# Substitutions in a Minibinder Against Hsp90

The target is the heat-shock protein Hsp90 from Bacillota.

Target sequence: MMDKATIKAKVEAMVAAPSCCAELKEAGERYLKAVGTADEKTEGKKLIDELKADVCTIDDVIGLFTSAKGEELFGKERAASMAEHAKEVKANGGKYCDCLACAPGKELMDAEADIVG

Starting binder sequence: RERERLYKLIVHYAHVFMEQFIIALKEAFEANGNFLYLDGVYVGREMYEELIARMYGDAEELEELLRRGEYRELERVAKEHAAFLNGIMDALNQ

All structures and effects come from comparing computed models, and none is measured.

## V16M and Y56I

In the starting binder, Val16 rests against the target's Cys99, and Tyr56 against its Pro18. The variant is strongly disfavored by the calculation. Met16 additionally reaches target Met82, but Ile56 leaves the interface, and the binder's Lys8 and Arg67 each lose a polar contact. Uncovering the proline may contribute. The starting design remains the current lead.

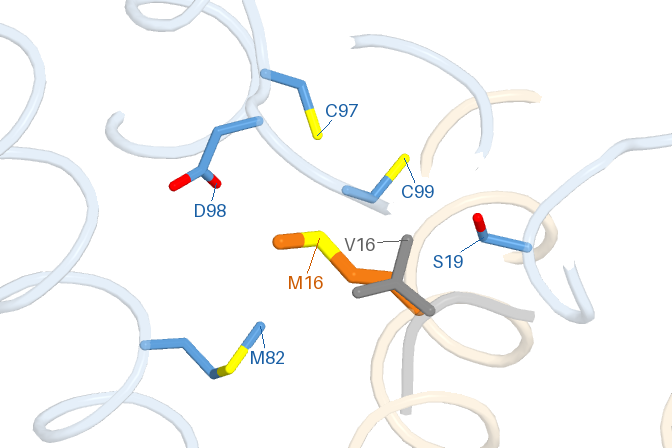
V16M beside target Ser19, Met82 and Cys99, with the old side chain gray, the new one orange and target residues blue. Here and below, any dashes link polar atoms that lie close in one sampled model; the text goes by what most predictions agree on, which may be fewer bonds.

## Y13M and H15R

The binder's Tyr13 lies against target Val61, Phe65 and Cys97, while His15 touches target Ser19. This pair is predicted to be highly beneficial and becomes the current lead. Met13 exchanges Cys97 for target Leu64. Arg15 lies along the target's Ser19–Cys21 loop, hydrogen-bonding to the backbone of Pro18 and Cys20. Flexible methionine may fit the hydrophobic patch better than a rigid ring, although neither substitution is tested alone.

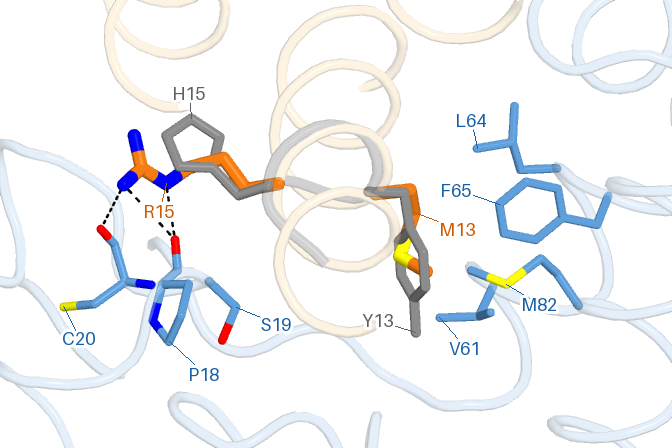
Y13M and H15R with target Pro18, Ser19, Cys20, Val61, Leu64 and Phe65.

## R1S, F21T and G57S

The binder's terminal Arg1, first-helix Phe21 and second-helix Gly57 make no lasting contact with Hsp90. The calculation favors the variant, and all three substitutions join the current lead. The new residues also stay off the target, so the contacts do not explain the gain.

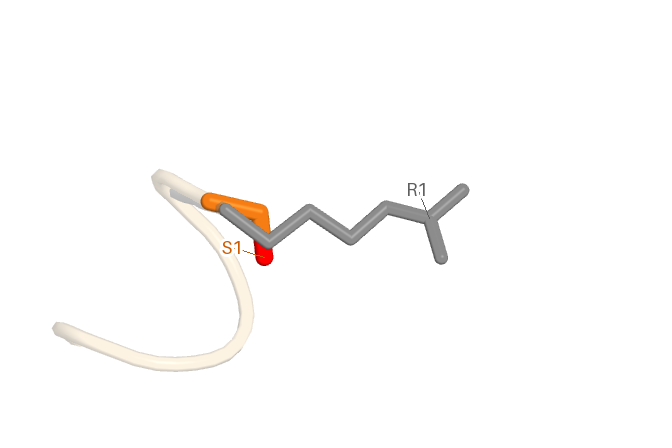
R1S, with no target residue near enough to draw.

## L9I and R15L

Binder Leu9 touches target Cys56, Asp60 and Leu64, and Arg15 hydrogen-bonds to the target loop. The substitutions are predicted to be neutral and are not kept. Ile9 loses Cys56, while Leu15 still touches target Ser19 and Cys21 without hydrogen bonds. The arginine's bonds therefore appear dispensable.

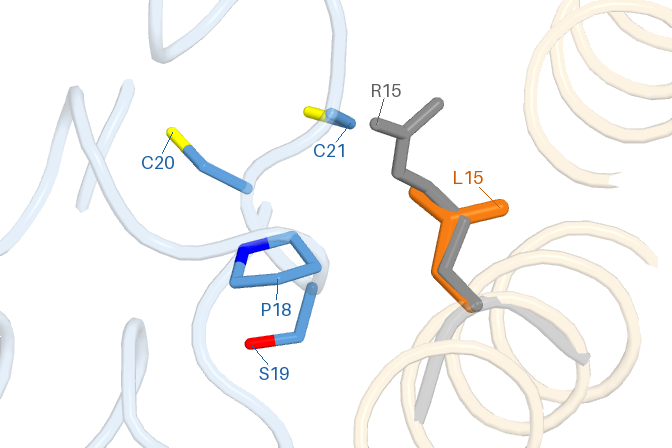
R15L beside target Pro18, Ser19, Cys20 and Cys21.

## L9H, M13W and K79V

Binder Leu9 and Met13 share the patch around target Leu64, while third-helix Lys79 grazes target Glu72 and Leu73. By the model, this variant is much less likely to bind than the current lead. His9 hydrogen-bonds to target Asp60 but leaves Leu64, Trp13 extends to target Met82 and Cys97, and Val79 meets Leu73. Polarity at position 9 or crowding at 13 may outweigh the added contacts.

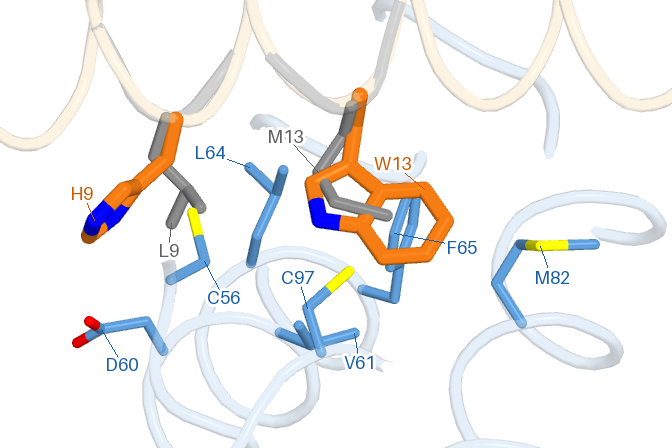
M13W and L9H with target Asp60, Val61, Leu64, Phe65, Met82 and Cys97.

## L6F and D58Y

Binder Leu6 only brushes target Leu64, and Asp58 lies outside the interface. The calculation shows no clear preference, so the current lead stands. Phe6 settles against target Leu64 and Lys69, while Tyr58 finds no partner. Extra packing here seems to add little.

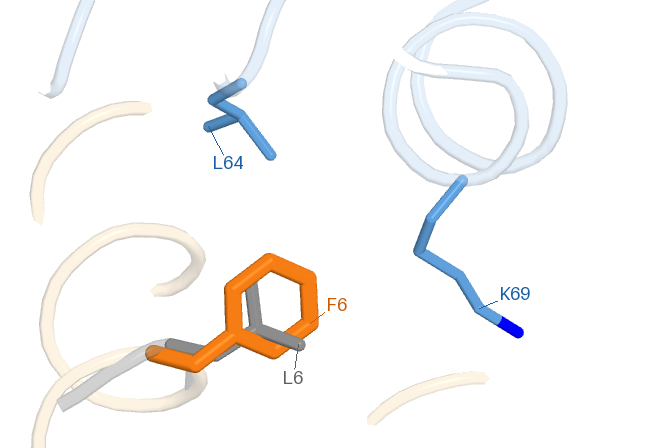
L6F beside target Leu64 and Lys69.

## I10W, K79W and N86K

Binder Ile10 contacts target Leu64 and Leu73, Lys79 skims the surface, and Asn86 hydrogen-bonds to target Arg78 and the Phe74 backbone. The combination is predicted to be harmful. Trp10 reaches target Lys69, Trp79 remains peripheral, and Lys86 disengages. The binder's Glu75 and Ala82 also lose packing, suggesting that added bulk or the missing asparagine loosens its third helix.

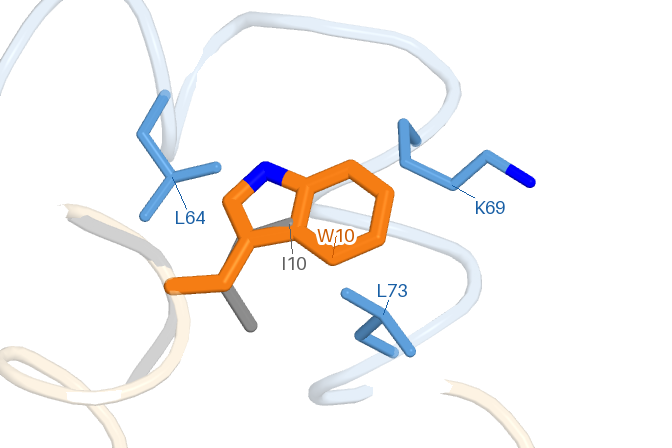
I10W among target Leu64, Lys69 and Leu73.

## Q20M, Y56W and D58Y

Binder Gln20 meets target Met82, Tyr56 covers target Pro18, and Asp58 has no partner. These substitutions are predicted to be harmless but are not adopted. Met20 and Trp56 preserve those contacts, and Tyr58 makes none. Either aromatic ring seems able to cover the proline.

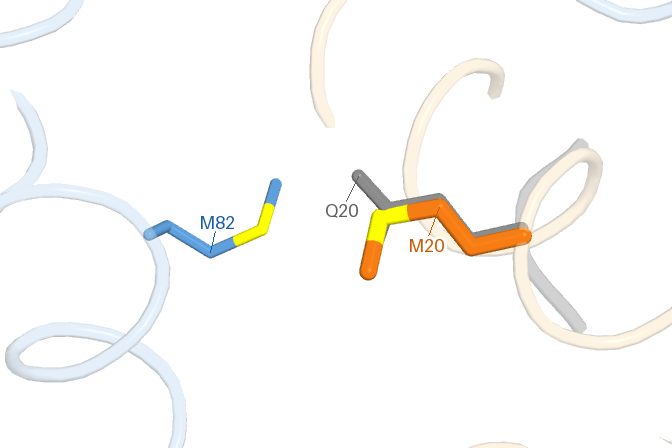
Q20M beside target Met82.

## F17D, Y48L and E63D

Binder Phe17 leans on target Arg78 and Glu63 on target Cys21, while Tyr48 is outside the interface. The predicted effect is neutral. Asp17 forms a salt bridge with Arg78, Asp63 shifts to target Ala22, and Leu48 stays clear. Arg78 also trades its hydrogen bond with binder Asn86 for one with Gln20, so gains and losses may cancel.

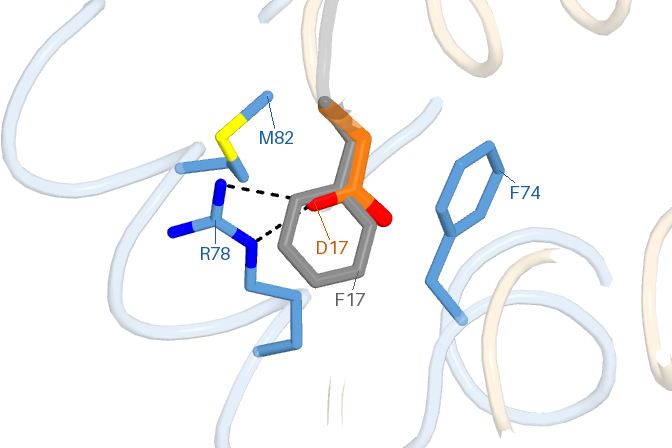
F17D with target Phe74, Arg78 and Met82.

## I22M and I23V

In the binder's first helix, Ile22 touches target Pro18 and Ile23 just reaches target Leu100. By the model, the variant is about as likely to bind as the current lead. Met22 keeps the proline contact, while Val23 falls short of Leu100, apparently a negligible loss.

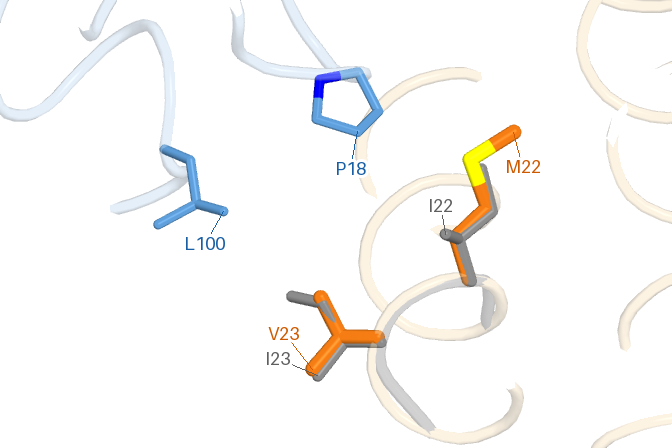
I22M and I23V with target Pro18 and Leu100.

## A14D, F17Y and E19V

Binder Ala14 grazes target Phe74, and Phe17 meets target Arg78. Binder Glu19 hydrogen-bonds to the target's Ser19 side chain and the backbone of Ser19 and Leu100. The calculation disfavors this variant. Tyr17 gains a hydrogen bond to Arg78, but nonpolar Val19 loses all of the glutamate's. That loss is a plausible cause, though Asp14 also places a charge near hydrophobic Phe74.

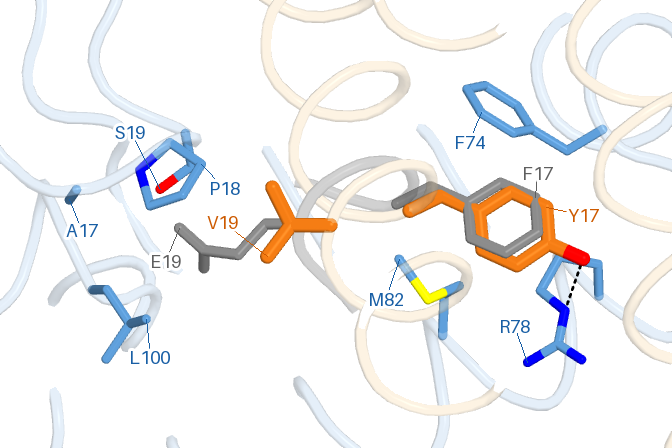
E19V and F17Y with target Pro18, Ser19, Arg78 and Leu100.

## L6D, V16H and Q20L

Binder Leu6 brushes target Leu64, while Val16 and Gln20 contact target Cys99 and Met82, respectively. Together the substitutions are predicted to be neutral. Asp6 leaves the interface, His16 touches both Cys99 and Met82, and Leu20 retains Met82. The salt bridge from binder Arg5 to target Asp60 disappears without evident cost. Tolerance of a larger residue at position 16 hints that Y56I caused the first variant's penalty.

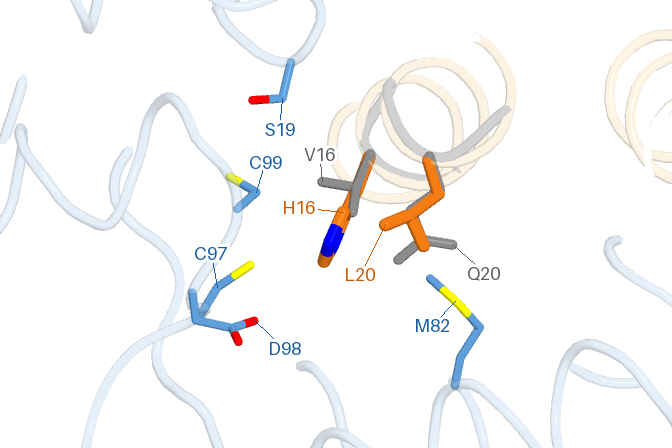
V16H and Q20L with target Ser19, Met82 and Cys99.

## L6M, I10W and M13V

Binder Leu6, Ile10 and Met13 surround target Leu64, with Met13 also touching target Val61 and Phe65. The change is predicted to be deleterious. Met6 loses contact, Trp10 again reaches target Lys69, and Val13 gives up Val61 for target Phe74. Valine may be too short, but I10W is also suspect: both variants carrying it are disfavored, and in both, binder Glu75 stops packing against Lys69.

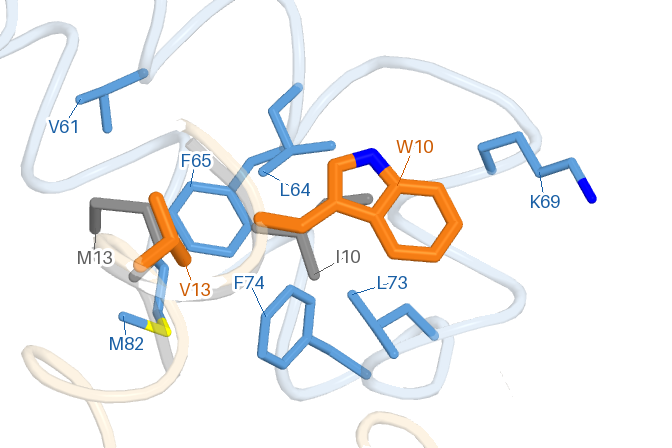
M13V and I10W with target Val61, Leu64, Phe65, Lys69, Leu73 and Phe74.

## R3E, A31E and M47E

Arg3, Ala31 and Met47 occupy the binder's first two helices without engaging Hsp90. The variant is neither favored nor disfavored by the calculation. None of the glutamates contacts the target, which probably explains why the added negative charge is tolerated.

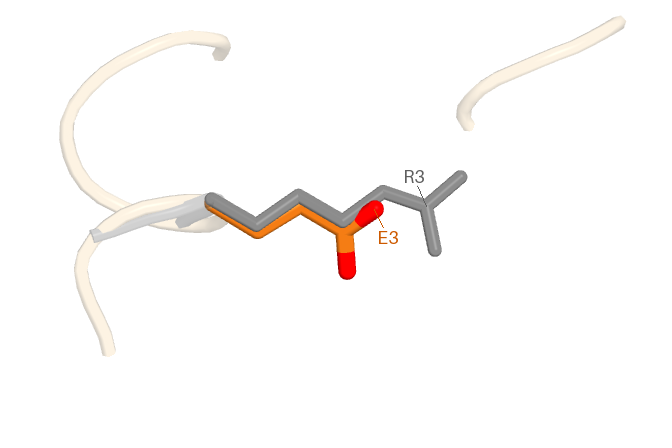
R3E, with no target residue within drawing range.

## K8Y and K79I

Binder Lys8 forms a salt bridge with target Asp54 and hydrogen-bonds to the neighboring Ala53 backbone, while Lys79 lightly touches target Glu72 and Leu73. Replacing both is predicted to be harmless. Tyr8 hydrogen-bonds to Asp54 and rests on target Cys56, and Ile79 meets Leu73. These contacts may compensate for the lost charge pair.

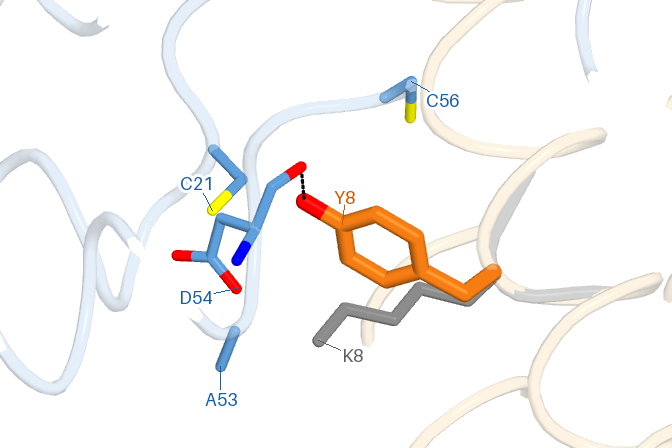
K8Y beside target Cys21, Ala53, Asp54 and Cys56.

## F17Y, Y48V and K79R

Binder Phe17 lies against target Arg78, Tyr48 makes no contact, and Lys79 sits at the rim. The prediction is neutral. Tyr17 hydrogen-bonds to Arg78 in place of binder Asn86, Arg79 pairs with target Glu72, and Val48 stays clear. Because F17Y is tolerated here, E19V or A14D more likely explains the earlier penalty.

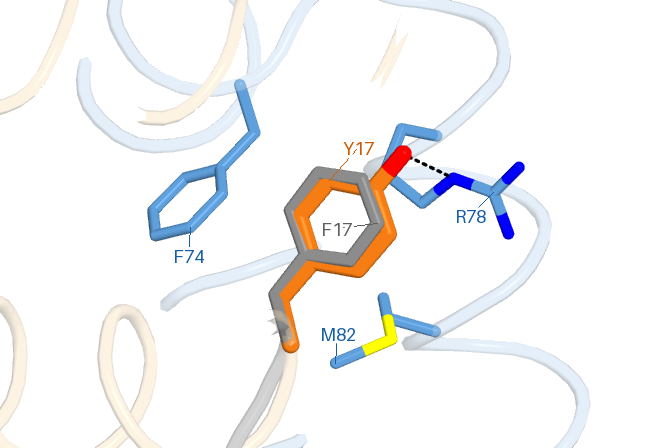
F17Y with target Phe74, Arg78 and Met82.

## M13Q and H81K

Binder Met13 nestles against target Val61, Leu64 and Phe65, whereas third-helix His81 is off the interface. The model finds binding about equally likely after both substitutions. Gln13 keeps the same partners, and Lys81 gains none. Glutamine resembles methionine in length and flexibility, suggesting that shape matters more here than strict hydrophobicity.

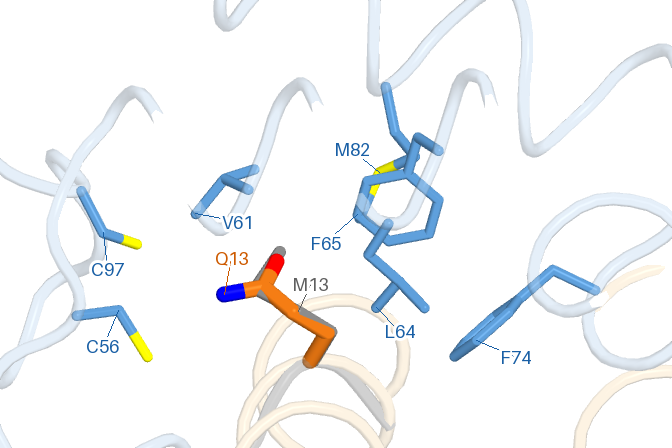
M13Q among target Val61, Leu64, Phe65 and Phe74.

## E46R and H81M

Neither Glu46, in the binder's second helix, nor His81 holds a contact with Hsp90. The pair is predicted to be neutral, leaving the current lead in place. Arg46 and Met81 likewise stay off the target, consistent with the absence of an effect.

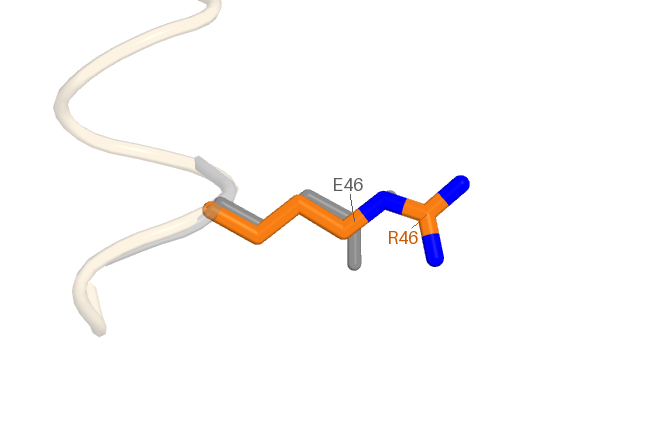
E46R, with no target residue close enough to show.

## What the predictions favor

The best design carries Y13M, H15R, R1S, F21T and G57S, and the calculation strongly favors it over the start.

Final binder sequence: SERERLYKLIVHMARVFMEQTIIALKEAFEANGNFLYLDGVYVGREMYEELIARMYSDAEELEELLRRGEYRELERVAKEHAAFLNGIMDALNQ

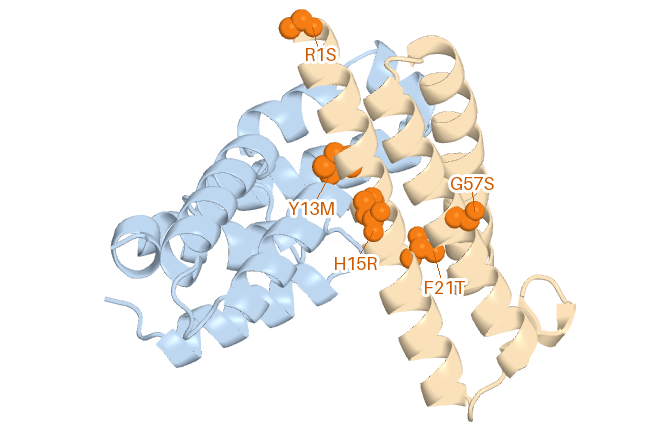
The final complex, with the target pale blue, the binder pale orange and side chains that differ from the start as orange spheres.

The binder's first helix carries most of the modelled interface. Since substitutions always come in groups, preferences at single positions are inferred. The predictions favor an unbranched, flexible side chain at position 13, methionine or glutamine, against target Val61, Leu64 and Phe65, supported by medium-sized aliphatic residues at 9 and 10. They also favor keeping binder Glu19 to bridge the target's Ser19 and Leu100 loops, an aromatic residue at 56 over target Pro18, and binder Asn86 at the backbone of target Phe74.

Binder positions 8, 15, 17, 20 and 79 accept varied chemistry, and extra contacts there do not reliably help. The changes to avoid appear to be large rings or short valine at 13, tryptophan at 10, histidine at 9, possibly aspartate at 14, and any substitution that removes the hydrogen bonds at 19, disengages 86 or withdraws 56 from the proline.